# Tuning a nanobody against a STAS/SEC14 domain protein

The starting design is a nanobody modelled against a largely helical surface of a STAS/SEC14 domain-containing protein from Archangiaceae. Every structure and change in binding described here is computed, not measured.

Target: MEDALWPLLTVRFGAGLSGETFDAYLDWRTEWLQRCEPHVSIIDARAVPIRVAPYRQRYIDWLREHECALREWMIGSAYVLNSPEGHMLASLIRHGASLHTPFVVTPTLPDAARWAAEQFQERGLGEAARRVRAHYALPTS

Starting nanobody: QLQLVESGGGLVQAGGSMRLSCAASRNVAYMFVGWHRQAPGKQRELVAKILLETTTYADSVKGRFTISRDNTKNTVYLQMNSLKVEDTAVYYCAAYRYTRGEEYWGQGTQVTVSS

Computed backbone of the complex, before any changes:
């Protein structure tokens, strides 16, 4: 769970992900959300079999619970996933959580970071965009 | 049903060091655990908290205080260095899980910093 590039939040889930570590992640997200500051989240879940993961419904429930705050403060989310799992997650978010905040599914972490920097730029957060591009060695726009 | 017991408080001279311990009655490895303090006549304030590898500090203690944990002992530590008189307070350990609406507090330990 990485916050050094705030207002960018990044998590990379490994093979050791459990219900307990996922609850810890949601508590971390909730605390940042309670600061009432615009931000982007990157969720790298390539090592997690989302189709069989027991915490998928818990994530959807968390999105519903925080819908109003997410609409106000979440600029968007980037999910780093394999293509078939990405299509499933996108459908669950749109229909299950009824979330209208922008999101993208990308195959790599640098692609997610590029998207996040673009979101910051479009919202007038140029310094946040610059820091993200520098950290991931991305072209400047 | 989580009990938190603080220890390590007492009297220390300004510029000195002290380590507080928070012993938990069960596993807290996946919960926020933090230290709060309340000086006489003031509101309770966050000092430091830890979740997994992530730590947060109040600005007034950054560089002087360090939070750490030993999950094999279910214990969270607050190392306090370069203590100042304004650090005098009752220090409380707290553990919480937002996703379950759980919040637990210890009874506190007094820290007194003399000039």
């Amino acid at each position: 769970m990485e916050d050094a590039l705030w207002p960018l939040l990044t998590v990379r889930f490994g093979a050791g992900l459990s219900g307990e570590t996922f609850d810890a992640y949601l508590d971390w997200r909730t605390e940042w959300l309670q600061r009432c500051e615009p931000h982007v989240s990157i969720i790298d879940a390539r090592a997690v079999p989302i189709r069989v993961a027991p915490y998928r419904q818990r994530y959807i429930d968390w999105l519903r619970e925080h819908e109003c705050a997410l609409r106000e403060w979440m600029i968007g989310s980037a999910y780093v996933l394999n293509s078939p799992e990405g299509h499933m997650l996108a459908s669950l978010i749109r229909h299950g959580a009824s979330l209208h905040t922008p999101f993208v599914v990308t195959p790599t972490l640098p692609d997610a970071a590029r998207w996040a920097a673009e979101q910051f730029q479009e919202r007038g957060l140029g310094e946040a965009a610059r820091r993200v591009r520098a950290h991931y060695a991305l072209p400047t726009s | 049903q989580l009990q938190l017991v603080e220890s390590g408080g007492g009297l220390v001279q300004a510029g000195g060091s002290m380590r507080l311990s928070c012993a938990a009655s069960r596993n807290v490895a996946y919960m926020f655990v933090g230290w709060h303090r309340q000086a006489p006549g003031k509101q309770r304030e966050l000092v430091a908290k830890i979740l997994l590898e992530t730590t947060t500090y109040a600005d007034s203690v950054k560089g002087r205080f360090t939070i750490s944990r030993d999950n094999t002992k279910n214990t969270v530590y607050l190392q306090m260095n370069s203590l100042k008189v304004e650090d005098t307070a009752v220090y409380y350990c707290a553990a919480y899980r937002y996703t379950r609406g759980e919040e637990y507090w210890g009874q506190g330990t007094q820290v007194t910093v003399s000039s």

Numbering runs sequentially along each chain, without an antibody scheme. In the binder's CDR1 loop, Tyr30 rests on target Glu20 and Thr21, and Phe32 on target Asp27, Trp28 and Glu31. In CDR2, Lys49 pairs with target Glu31, while Leu51 and Leu52 cover target Met1 and Ala24. CDR3, from Arg97 to Arg100, lies along target Asp23, Leu26, Asp27 and Thr30.

Each mutant is built on the best design so far, called the template, and compared with it.

## 1. Lysine in place of Tyr96

Problem: Binder Tyr96 only grazes target Asp27. What does lysine do here?

Solution: Predicted binding is about the same, and the template stays. Lys96 merely brushes target Glu31, so the position is probably peripheral.

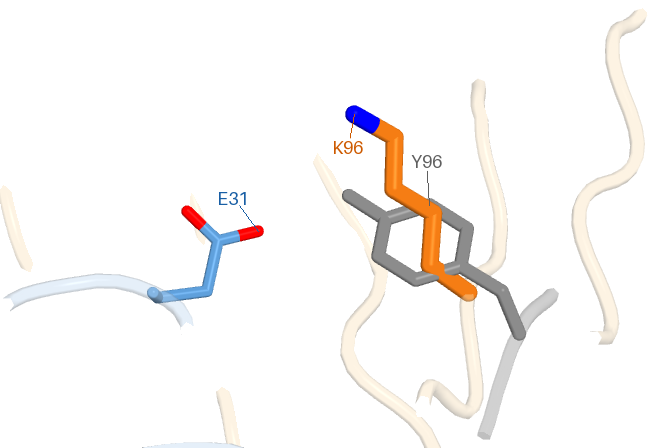
Lysine (orange) in place of Tyr96 (gray), with target Glu31 (blue). These views use one predicted model apiece and draw its polar contacts as dashes; the description keeps to bonds found in a majority of the models.

## 2. Aspartate in place of Arg97

Problem: Binder Arg97 forms salt bridges with target Asp23 and Asp27. What if it becomes aspartate?

Solution: The calculation disfavors it and finds no reliable pose. A negative charge would plausibly be repelled by both aspartates.

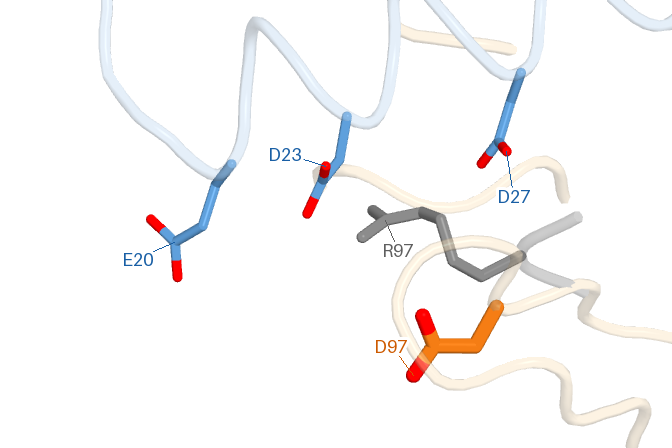
Aspartate in place of Arg97, overlaid on the template's pose, with target Glu20, Asp23 and Asp27.

## 3. Tyrosine in place of Arg97

Problem: Binder Arg97 also leans against target Asp23. How does tyrosine compare?

Solution: Predicted binding is weaker, and the pose is uncertain. Both replacements remove the positive charge, which this acidic patch appears to prefer.

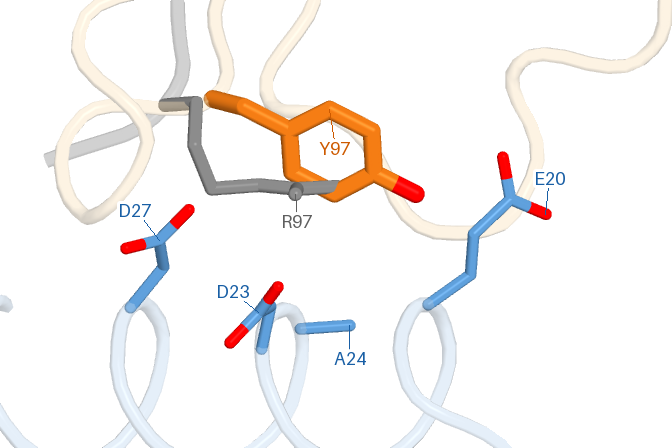
Tyrosine in place of Arg97, with target Glu20, Asp23, Ala24 and Asp27.

## 4. Valine in place of Leu51

Problem: Binder Leu51 touches target Met1, Ala24 and Trp28. What happens with valine?

Solution: The mutation is predicted to weaken binding. No dependable pose emerges, but valine may be too short to span this nonpolar patch.

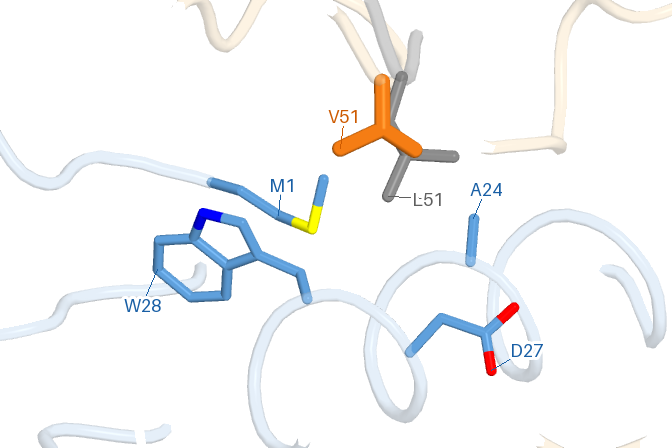
Valine in place of Leu51, with target Met1, Ala24, Asp27 and Trp28.

## 5. Phenylalanine in place of Leu52

Problem: Binder Leu52 sits on target Met1 and Ala24. What does phenylalanine change?

Solution: Predicted binding is much stronger, and this mutant becomes the template. Phe52 keeps both contacts and reaches target Trp28. Binder Thr54 gains hydrogen bonds to target Asp3 and Trp28, although binder Arg97 loses its bridge to target Asp27. The larger ring may settle CDR2 into a better position.

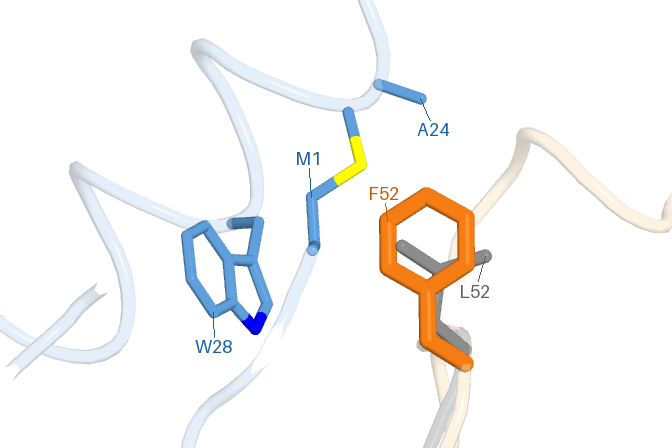
Phenylalanine in place of Leu52, the old binder overlaid on the new pose, with target Met1, Ala24 and Trp28.

## 6. Isoleucine in place of Thr56

Problem: In this template, binder Thr56 hydrogen-bonds to target Glu31 and Arg35. How does isoleucine fare?

Solution: It is strongly favored by the calculation and joins Phe52 in the template. Ile56 trades those bonds for packing against target Glu31. Binder Arg97 regains its bridge to target Asp27, and target Trp28 now meets binder Phe32 instead of Leu51 and Phe52. Nonpolar contact with the glutamate's carbon chain may suit this spot.

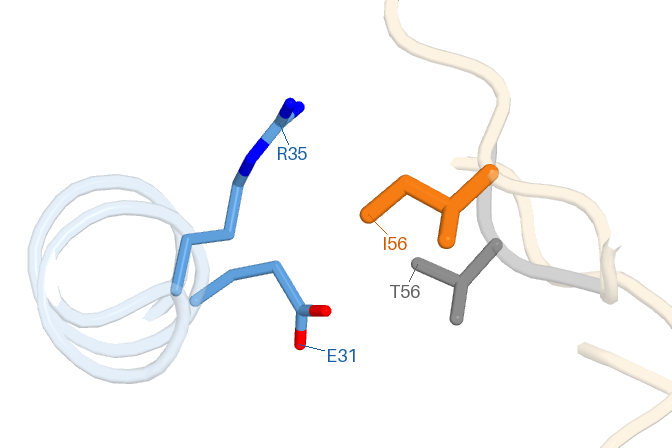
Isoleucine in place of Thr56, with target Glu31 and Arg35.

## 7. Arginine in place of Phe32

Problem: Binder Phe32 lies across target Asp27, Trp28 and Glu31. What if arginine sits there?

Solution: Predicted binding is far weaker, with no trustworthy pose. Despite the nearby acids, this site seems to need a flat ring more than a charge.

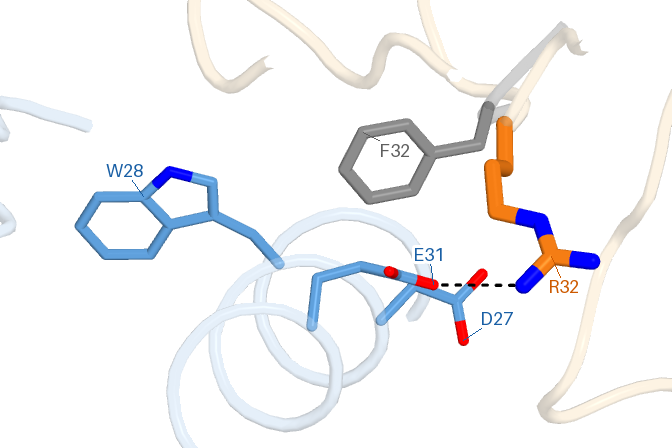
Arginine in place of Phe32, with target Asp27, Trp28 and Glu31.

## 8. Arginine in place of Thr99

Problem: Binder Thr99 touches target Leu26 and makes a backbone hydrogen bond to target Asp27. What does arginine do?

Solution: The calculation strongly disfavors it. Arg99 keeps those contacts, reaches target Asp23 and Trp62, and pairs with target Glu65. However, binder Arg97 loses its packing on target Asp23 and its bridge to Asp27, which may outweigh the gains.

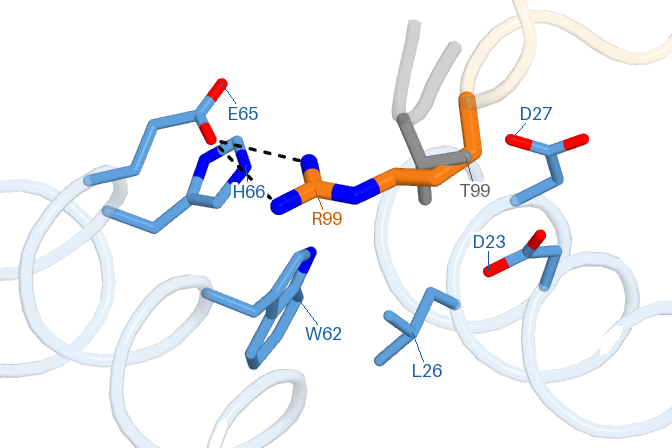
Arginine in place of Thr99, with target Asp23, Leu26, Asp27, Trp62 and Glu65.

## 9. Histidine in place of Ile56

Problem: Binder Ile56 rests against target Glu31. How does histidine compare?

Solution: It is predicted to weaken binding greatly. His56 only skims target Glu31 and Arg35, and binder Lys49 stops packing against that glutamate. The polar ring probably fits less snugly.

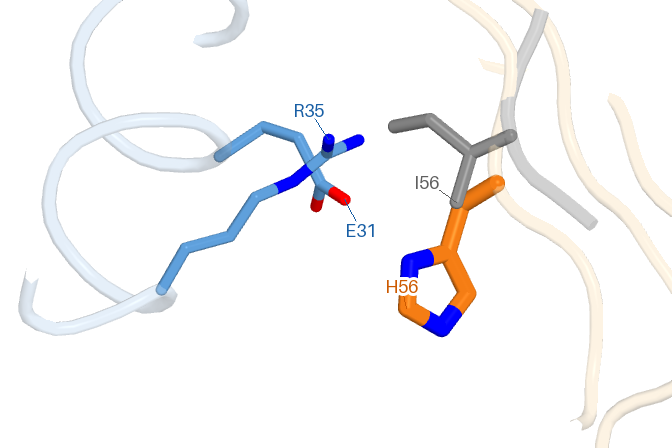
Histidine in place of Ile56, with target Glu31 and Arg35.

## 10. Leucine in place of Thr54

Problem: Binder Thr54 both touches and hydrogen-bonds to target Asp3 and Trp28. What happens with leucine?

Solution: Predicted binding is much weaker. Leu54 contacts target Trp28, Glu31 and Trp32, but that apparently cannot repay the lost hydrogen bonds. Binder Arg97 also loses its bridge to target Asp27.

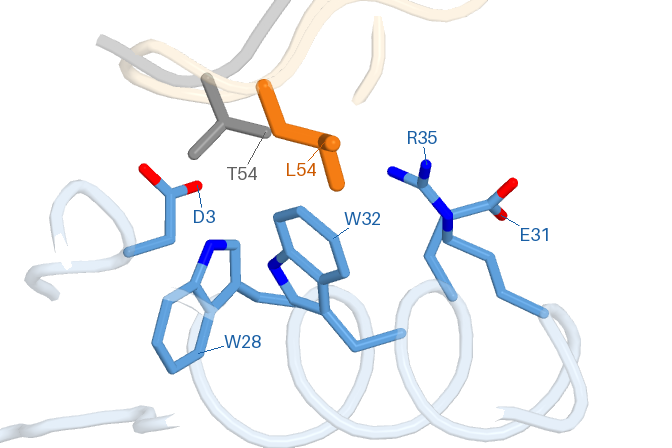
Leucine in place of Thr54, with target Asp3, Trp28, Glu31 and Trp32.

## 11. Serine in place of Tyr98

Problem: Binder Tyr98 covers target Asp27, Thr30 and Glu31, with hydrogen bonds to both acids. What does serine change?

Solution: This mutant is heavily disfavored by the calculation. Ser98 bonds to target Asp27 but leaves Thr30 and Glu31, suggesting that tyrosine's reach and broad surface matter.

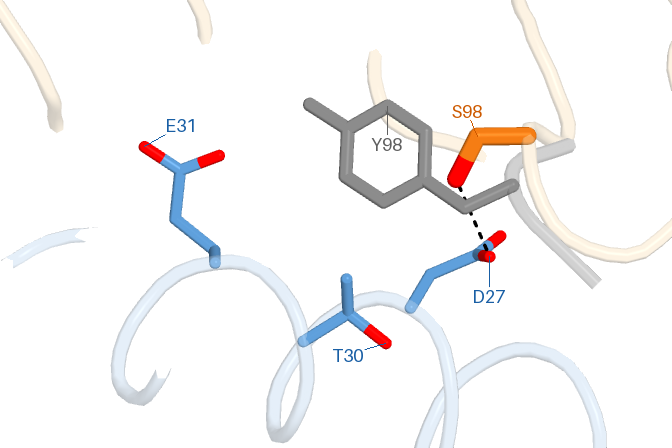
Serine in place of Tyr98, with target Asp27, Thr30 and Glu31.

## 12. Lysine in place of Tyr30

Problem: Binder Tyr30 contacts target Glu20 and Thr21. How does lysine fare?

Solution: Predicted binding is essentially unchanged, so the template keeps tyrosine. Lys30 touches only target Glu20, and its complementary charge may offset the lost contact.

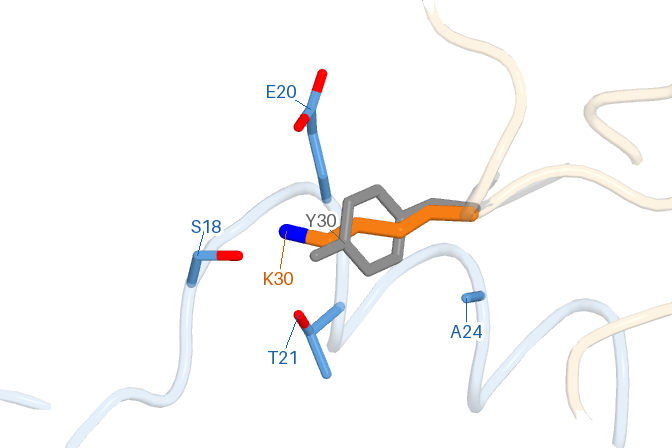
Lysine in place of Tyr30, with target Ser18, Glu20, Thr21 and Ala24.

## 13. Methionine in place of Thr99

Problem: Binder Thr99 meets target Leu26 and Asp27. What if it becomes methionine?

Solution: The mutation is predicted to weaken binding. Met99 extends to target Asp23, Arg58 and Trp62, while binder Phe32, Lys49 and Leu51 each lose a contact and other contacts form. As with arginine, a long side chain may unsettle the wider fit.

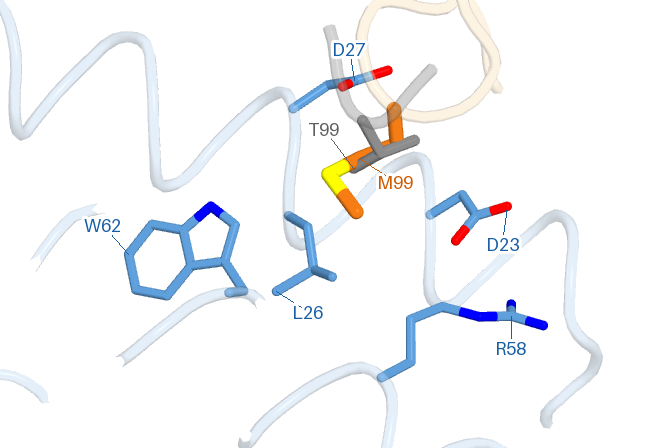
Methionine in place of Thr99, with target Asp23, Leu26, Asp27, Arg58 and Trp62.

## 14. Asparagine in place of Thr54

Problem: Binder Thr54 hydrogen-bonds to target Asp3 and Trp28. What does asparagine, also polar, do?

Solution: The calculation disfavors it. Asn54 scarcely reaches target Met1, Asp3 and Trp28 and makes neither bond, so polarity without the matching geometry seems insufficient.

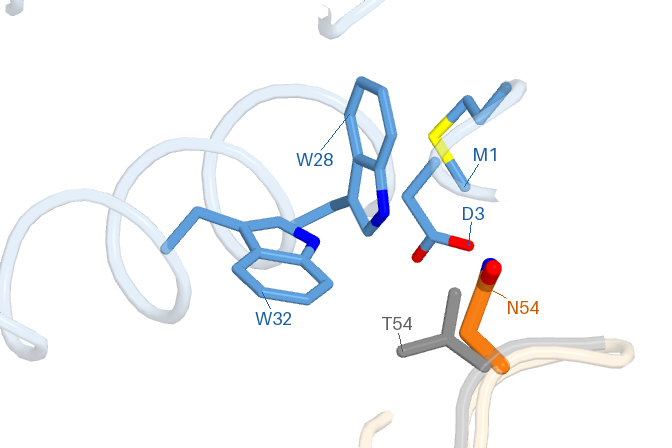
Asparagine in place of Thr54, with target Met1, Asp3, Trp28 and Trp32.

## 15. Valine in place of Thr54

Problem: Binder Thr54 nestles against target Asp3 and Trp28. How does the similarly shaped valine compare?

Solution: Predicted binding is far weaker. Val54 retains only packing with target Trp28. Valine swaps threonine's hydroxyl for a methyl, which points to the hydroxyl as the key feature.

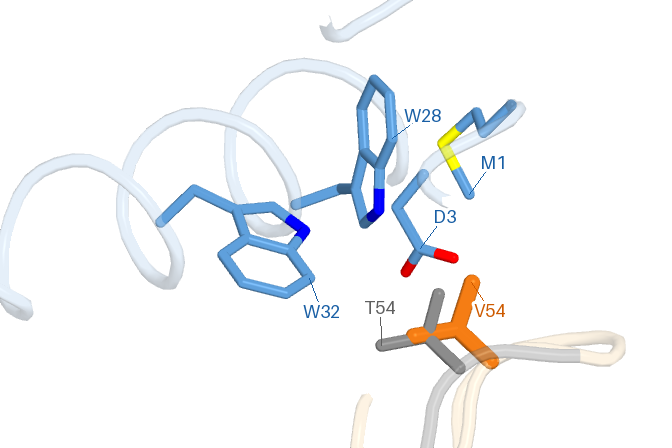
Valine in place of Thr54, with target Met1, Asp3, Trp28 and Trp32.

## 16. Leucine in place of Phe32

Problem: Binder Phe32 spans target Asp27, Trp28 and Glu31. What happens with leucine?

Solution: Leucine is strongly disfavored by the calculation, and the pose is unresolved. Together with the arginine result, this suggests that the aromatic ring itself matters.

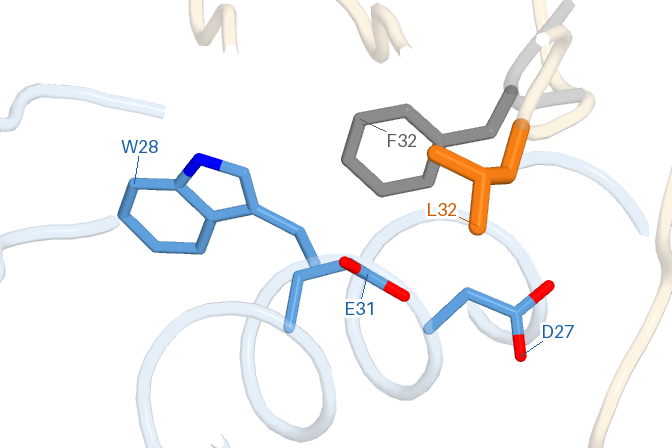
Leucine in place of Phe32, with target Asp27, Trp28 and Glu31.

## 17. Isoleucine in place of Thr54

Problem: Binder Thr54 links target Asp3 and Trp28. What does isoleucine change?

Solution: Predicted binding is weaker. Ile54 touches target Met1 and Trp28 but lacks both hydrogen bonds, the likely cost of every replacement here. The contacts do not clearly explain why the penalties differ in size.

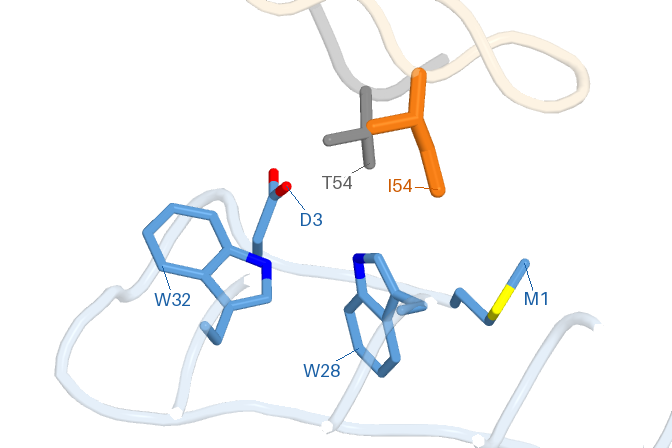
Isoleucine in place of Thr54, with target Met1, Asp3, Trp28 and Trp32.

## What this target wants

The best design carries phenylalanine in place of Leu52 and isoleucine in place of Thr56. Its interface is modelled with confidence, and its predicted binding is far stronger than at the start.

Final nanobody: QLQLVESGGGLVQAGGSMRLSCAASRNVAYMFVGWHRQAPGKQRELVAKILFETTIYADSVKGRFTISRDNTKNTVYLQMNSLKVEDTAVYYCAAYRYTRGEEYWGQGTQVTVSS

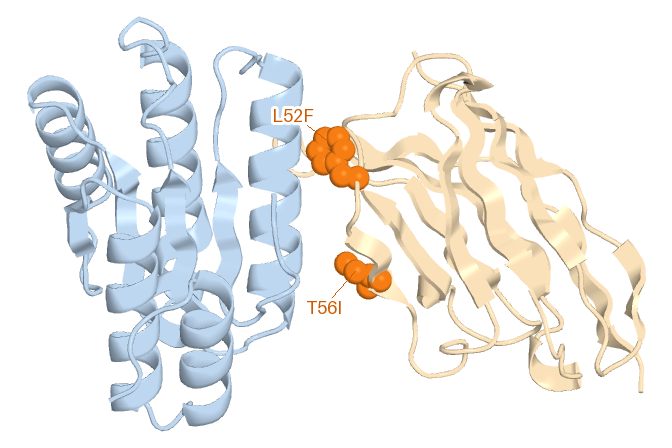
The final complex, with the target pale blue, the binder pale orange and the mutated side chains as orange spheres.

The predictions favor a binder that meets the target's acidic helix with both charge and rings. That means arginine at binder position 97, beside target Asp23 and Asp27, and aromatic side chains at 32 and 98, across target Asp27 and Glu31. Binder Lys49 and Arg100 add salt bridges, though neither is tested here.

In CDR2, the predictions favor leucine at 51 and phenylalanine at 52 over target Met1 and Ala24, threonine at 54 bonding to target Asp3 and Trp28, and isoleucine at 56 against target Glu31. Elsewhere, binder positions 30 and 96 tolerate lysine.

They disfavor removing the charge at 97, the rings at 32 and 98 or the hydroxyl at 54, as well as shortening 51 or putting histidine at 56. They also favor keeping 99 small, since longer side chains there touch more of the target yet weaken predicted binding.